# Minibinder substitutions against an actinomycete cold-shock protein

This site on a cold-shock DNA-binding family protein from Actinomycetes mixes exposed aromatic rings with loops bearing both acidic and basic side chains. A binder has to cover a hydrophobic surface while accommodating the charges beside it.

Target: MGRAAQTGAMANGTVKFFDAERGWGAVSSPELPHGRDAWVHFSMIEMDGFRSLEAGDRVEFGFEEGPQDGYSFRVTRLRRL

Starting 75-residue minibinder: FPKAKELDKTYDLAKKALKEIKKDPSKIKEIVEKLKKIPSVKPKDIEKNRKFVSDPNASSKKQLAALRQLLAELQ

Predicted structure:
């Protein structure tokens, strides 16, 4: 039986920073390997209207492994807790 | 996923567009009318972001960020 990758699980994390003017930031989580951060673009934030985050915000997020501007992980969906 | 270098370029373009809107507020209406024609764009998202762009009490950073989100929907 071969192993299949599963991508449905959500992680809990904290916004490390978010540059609202440029529309991206980073999320930290103990659920990421080796304390690495996940890159997040505003379009991945599940909220109505103006989509933004602040450092220290607690979030629930999905992610995938992949290169993104020096990050090894990138957020595929995120909601504020 | 956009690269940070590309986001820097679109940031500069958004700054220029915001400057034009402050000189001529009717220019935000052109952006709004184009967005209304895109079925996937929610009207509430258009309205909330437009209000921040046009709000004289909002910081320039928030005005710029909201304008970037409107312009991203046109791409």
């Amino acid at each position: 039986m071969g192993r299949a990758a599963q991508t449905g699980a959500m992680a809990n994390g904290t916004v490390k920073f978010f540059d609202a003017e440029r529309g991206w930031g980073a999320v930290s989580s103990p659920e990421l390997p080796h304390g690495r951060d996940a890159w997040v673009h505003f379009s991945m934030i599940e909220m109505d209207g103006f989509r933004s985050l602040e450092a220290g915000d607690r979030v629930e997020f999905g992610f995938e492994e992949g290169p993104q501007d020096g990050y090894s992980f990138r957020v595929t969906r995120l909601r504020r807790l | 996923f956009p690269k940070a270098k590309e986001l820097d370029k679109t940031y500069d373009l958004a700054k220029k567009a915001l400057k034009e809107i402050k000189k001529d507020p009717s220019k935000i209406k052109e952006i709004v009318e184009k967005l209304k024609k895109i079925p996937s764009v929610k009207p509430k998202d258009i309205e909330k972001n437009r209000k921040f762009v046009s709000d004289p009490n909002a910081s320039s950073k928030k005005q710029l960020a909201a304008l970037r989100q409107l312009l991203a929907e046109l791409q």

No experiment backs these structures or binding outcomes; all are predictions. Each mutant was made from the incumbent, the best design so far, and its substitutions were carried forward only if it ranked higher.

## F1I and P2A

In the binder's opening loop, F1 touched target W39, M44, R74 and V75, while P2 met W39, H41 and Q68. Predicted affinity fell. No reliable pose emerged, and neither substitution could be blamed individually.

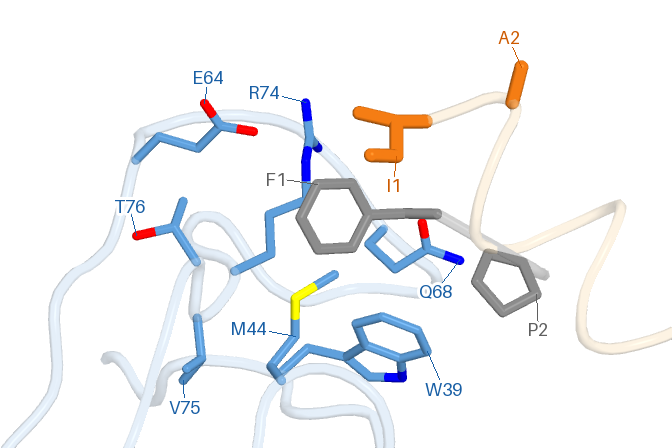
F1I and P2A near target W39, M44 and R74, with old side chains gray, new ones orange and target residues blue. The close-ups each come from a single predicted structure, whose polar contacts are dashed; the text follows the consensus of the predictions, so the two can differ.

## A4N and F52V

A4 in helix 1 contacted target W24 and D69, and F52 in helix 3 lay against target F50. The pair was predicted to diminish binding. The pose became uncertain; crowding at position 4 or loss of the ring at 52 might have contributed.

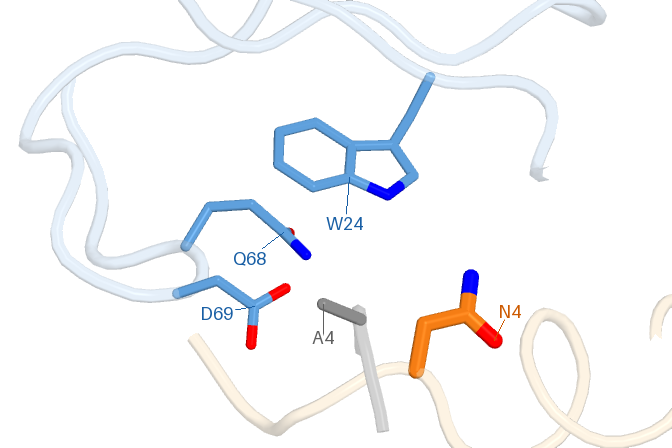
A4N laid onto the earlier pose, beside target W24, Q68 and D69.

## K61N

K61 in helix 4 rested against target E21. With asparagine, predicted affinity dropped. The binder could not be placed confidently, perhaps because the shorter side chain lacked the reach to pack there.

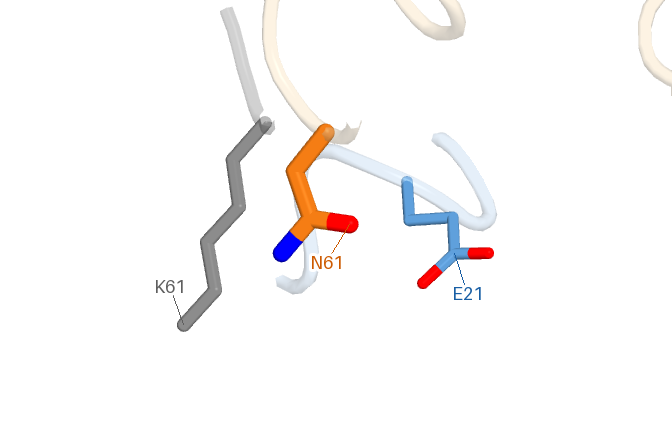
K61N beside target E21.

## Q69V

Q69 in helix 4 nestled among target F42, F50 and R51, hydrogen-bonding to the R51 backbone. Predicted affinity fell sharply. No dependable pose remained, plausibly because valine has neither glutamine's length nor its hydrogen-bonding amide.

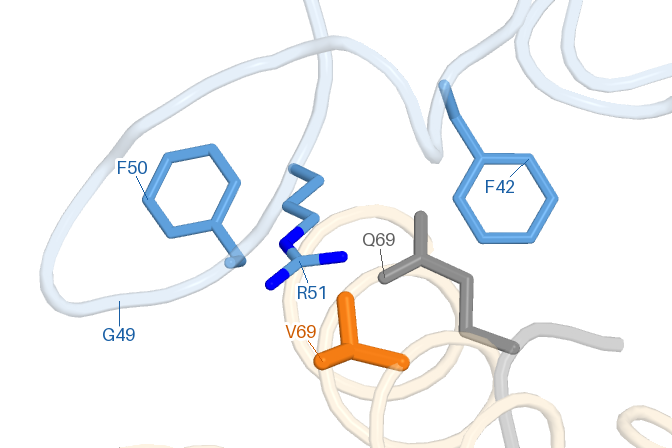
Q69V among target F42, F50 and R51.

## A65I and Q69L

A65 in helix 4 touched target A20 and F50, one turn from binder Q69 and its bond to target R51. This mutant was predicted to diminish binding greatly. Its placement was unresolved. Leucine could not supply that bond, and isoleucine may have crowded the target.

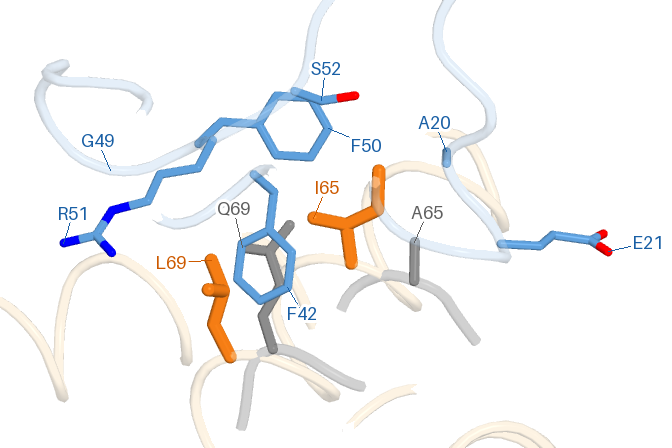
A65I and Q69L near target A20, F42, F50 and R51.

## K61R and A65W

Binder K61 had met target E21, and binder A65 sat against A20 and F50. A steep fall in predicted affinity followed, with no trustworthy pose. Tryptophan's bulk was a plausible cause, though it was not tested alone.

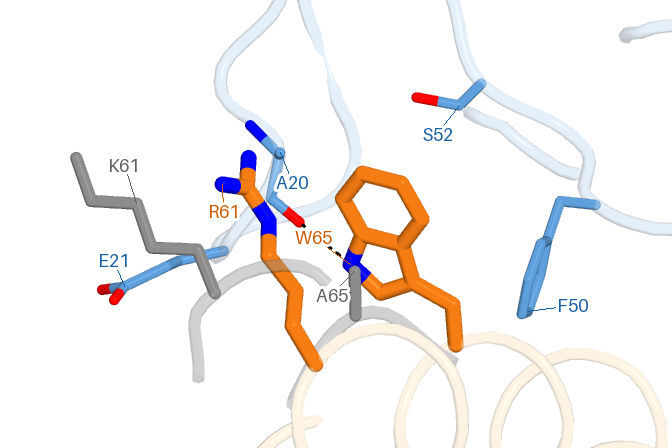
K61R and A65W near target A20, E21 and F50.

## L64E

L64 in helix 4 leaned on target E21. Predicted affinity was essentially unchanged, so leucine stayed. Glutamate made no stable target contact, and target R51 switched its salt bridge from binder D45 to E73. The leucine contact appeared dispensable.

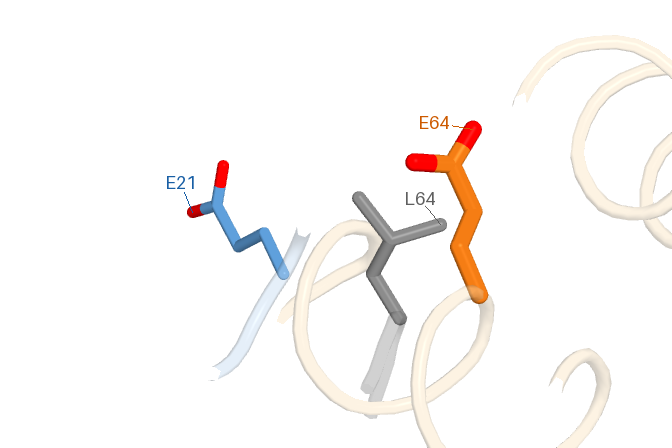
L64E beside target E21.

## P2K

Binder P2 lay against target W39 and H41, its backbone hydrogen-bonded to Q68. Lysine was predicted to diminish binding. The pose was left in doubt; a flexible, charged side chain may have suited this aromatic patch poorly.

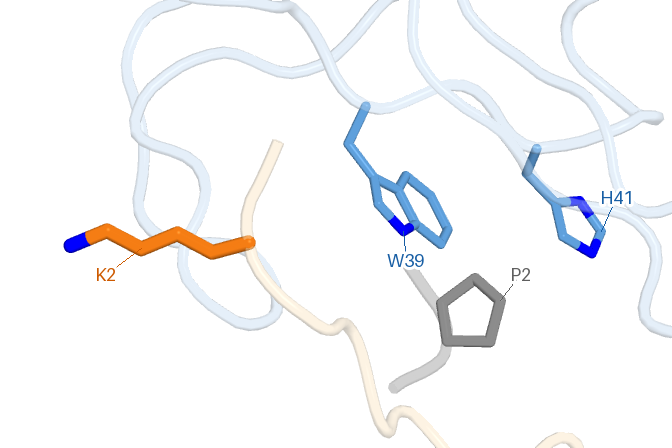
P2K laid onto the earlier pose, beside target W39 and H41.

## A72F

A72 in helix 4 only grazed target F42. Predicted affinity rose, making this mutant the incumbent. The new ring covered target H41, F42 and S43, probably burying surface that alanine could not reach. Elsewhere, binder Y11 gained a hydrogen bond to target E21, and binder E73 replaced D45 as the partner of target R51.

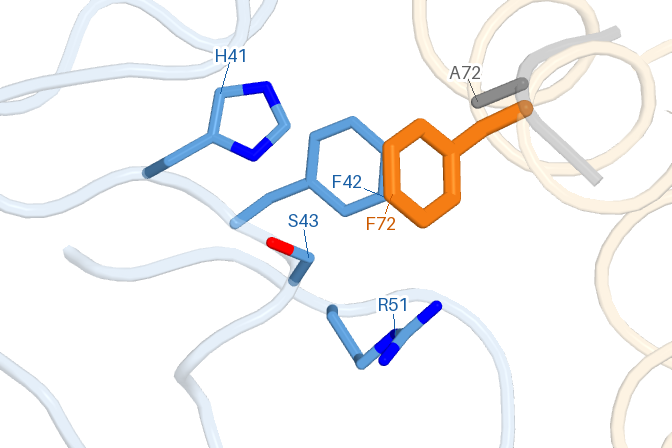
A72F beside target H41, F42 and S43.

## K3W and A66M

K3 in the opening loop brushed target Q68 and D69, while A66 in helix 4 touched target F50. Together the substitutions lowered predicted affinity. Tryptophan reached target H41, M44 and R74, and methionine still met F50, but the binder shifted and lost contacts with W39, D48 and G49. The added bulk may have displaced it.

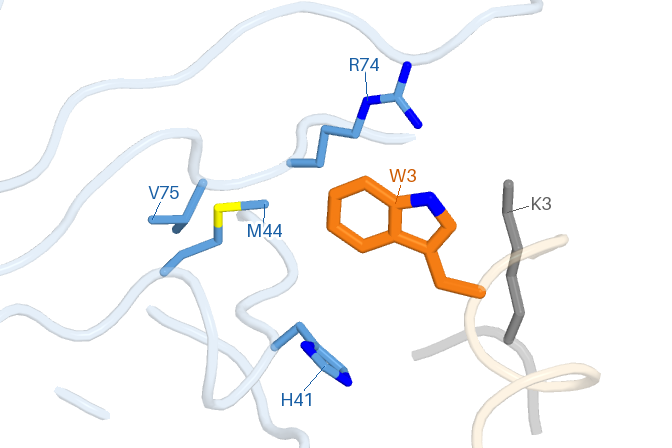
K3W near target H41, M44 and R74, with the old binder laid onto the new pose.

## F52Y and K61M

Binder F52 and K61 contacted target F50 and E21, respectively. Predicted binding held level, and the incumbent stood. Both replacements kept those contacts. Given the earlier asparagine result, length seemed more important than charge at position 61.

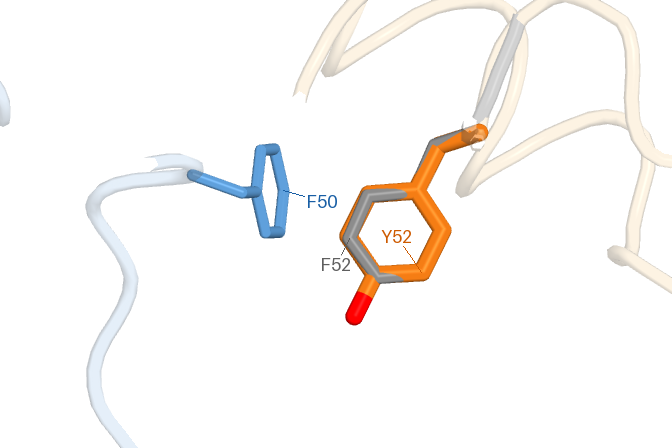
F52Y beside target F50.

## N49S and Q69V

N49 in helix 3 and Q69 in helix 4 both touched target F50, and they hydrogen-bonded to the backbones of target G49 and R51, respectively. Predicted affinity plunged, and no credible pose emerged. Q69V alone had already been very costly, leaving serine's effect unknown.

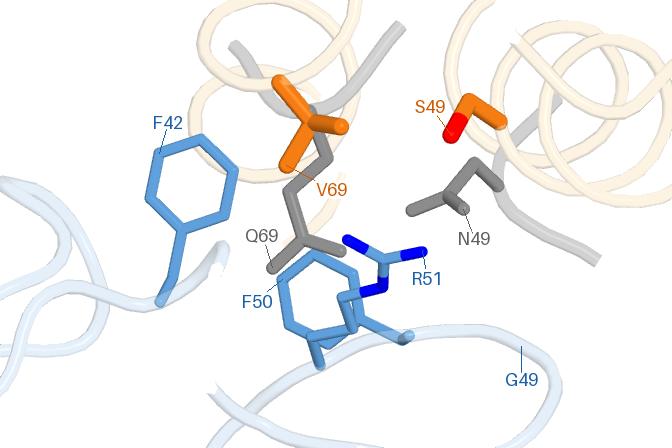
N49S and Q69V near target G49, F50 and R51.

## P2L and K48Y

Binder P2 touched target W39, and K48 in helix 3 touched target G49. Predicted affinity barely moved, and neither substitution was kept. Leucine had no lasting target contact, while tyrosine met target D48 and G49. Either proline was dispensable or tyrosine offset its loss.

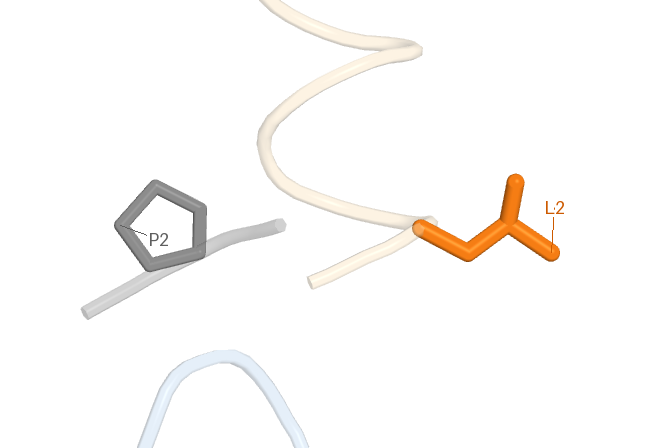
P2L, with the old binder laid onto the new pose.

## L7I and Y11F

In helix 1, L7 now scarcely reached target W24, while Y11 lay along target E21 and R22, hydrogen-bonding to E21. The pair was predicted to boost binding and was carried forward. Isoleucine engaged target R22, W24 and W39, and phenylalanine kept tyrosine's packing without its hydrogen bond. Closer packing may have outweighed contacts lost elsewhere, including a salt bridge to target D48, but the credit could not be divided.

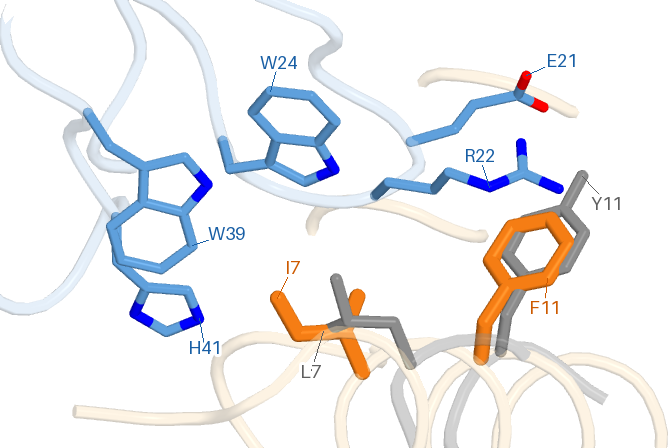
L7I and Y11F near target E21, R22, W24 and W39.

## F11R

The binder's new F11 rested on target E21 and R22. Predicted affinity fell with arginine. Its positive charge sat close to target R22, suggesting repulsion.

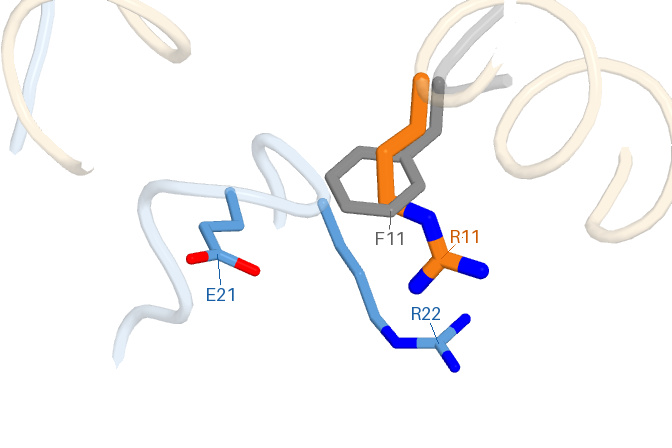
F11R beside target E21 and R22.

## F1Q and R68N

Binder F1 touched target W39, M44, E64, R74 and V75, and R68 in helix 4 hydrogen-bonded to the target E21 backbone. A rise in predicted affinity made this mutant the incumbent. Glutamine stayed against target M44 and R74 and bonded to the V75 backbone, while asparagine bonded to the backbones of both E21 and R22. Binder I7 traded target R22 and W24 for H41. The added backbone bonds may explain the gain, though neither substitution was isolated.

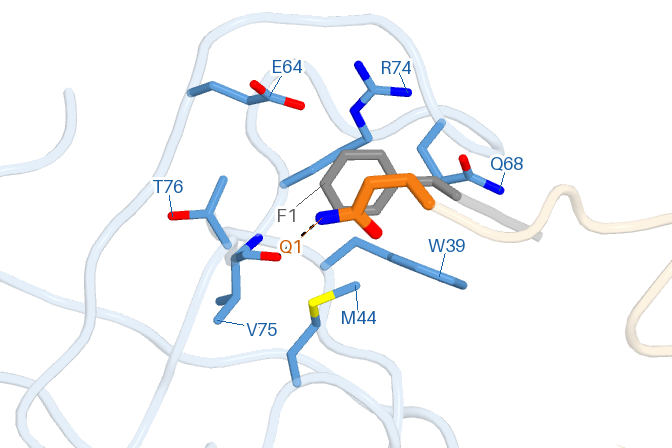
F1Q near target M44, R74 and V75.

## K62T and A66M

K62 and A66 in helix 4 both pressed against target F50. These substitutions were predicted to diminish binding severely. Threonine lost its contact while methionine kept one, and helix 3 lost packing against target D48 and G49. Both mutants containing A66M fared poorly, hinting at crowding, but each carried another change.

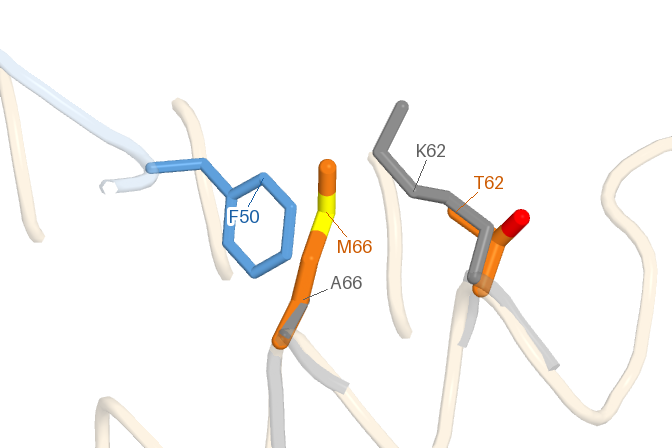
K62T and A66M beside target F50.

## F11V and E73R

Binder F11 covered target E21 and R22, and E73 in helix 4 formed a salt bridge with target R51. Predicted affinity stayed about the same, so the incumbent remained. Valine retained the R22 contact. Arginine brought like charge near target R51, but binder D45 regained its bridge to that residue, possibly compensating.

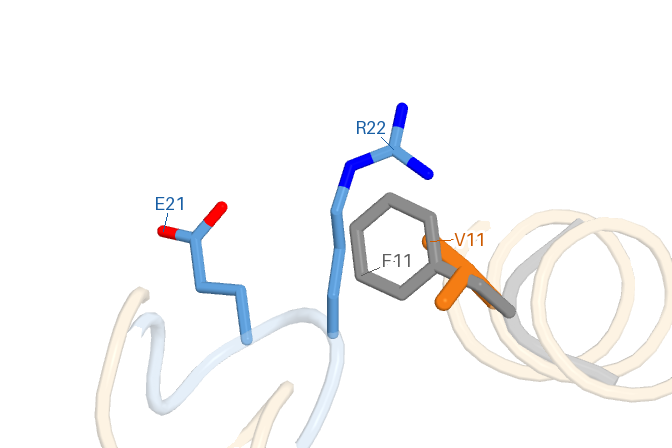
F11V beside target E21 and R22.

## F11K

Lysine replaced binder F11, which had lain against target E21 and R22. Predicted affinity declined. Like arginine, it put positive charge beside target R22. Since the valine mutant was tolerated, repulsion seemed a likelier cause than loss of the ring.

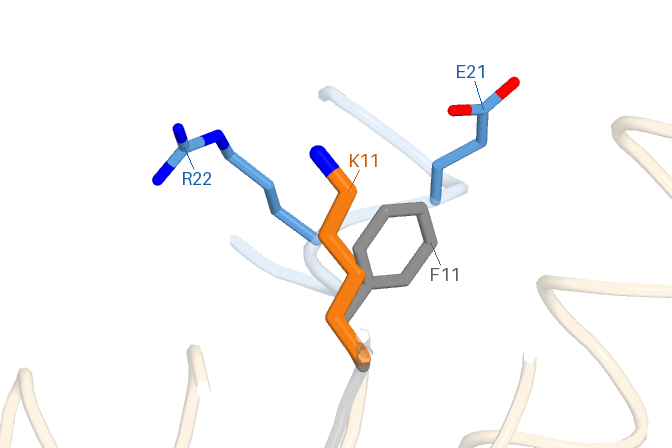
F11K beside target E21 and R22.

## The final incumbent: F1Q, L7I, Y11F, R68N and A72F

The best design carried these five substitutions and ranked far above the start in predicted binding, with a confidently modelled interface.

Final sequence: QPKAKEIDKTFDLAKKALKEIKKDPSKIKEIVEKLKKIPSVKPKDIEKNRKFVSDPNASSKKQLAALNQLLFELQ

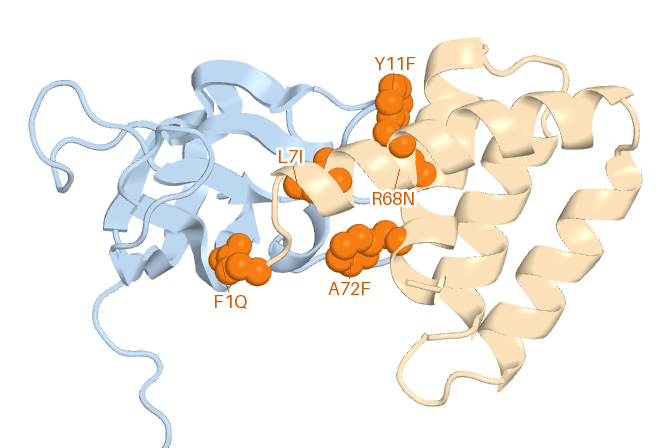
The final complex, with the target pale blue, the binder pale orange and side chains that differ from the start as orange spheres.

## What this target wants from a binder

The predictions favored surrounding target F50 with binder N49, F52, K62, A65, A66 and Q69. Glutamine at 69 had the clearest support, probably because it both packed and bonded to the target backbone. Alanine looked safest at 65 and 66, although larger residues were tried only in pairs.

Beyond that core, the models favored an aromatic ring at binder position 72 over target H41, F42 and S43, and a long side chain at 61 against target E21. They also preferred hydrophobic residues at 7 and 11, and amides at 1 and 68 bonded to target backbone, each supported as a pair.

The changes to avoid, on these predictions, were aliphatic replacements at binder position 69, positive charge at 11 beside target R22, lysine at 2, asparagine at 61, and probably extra bulk at 65 or 66.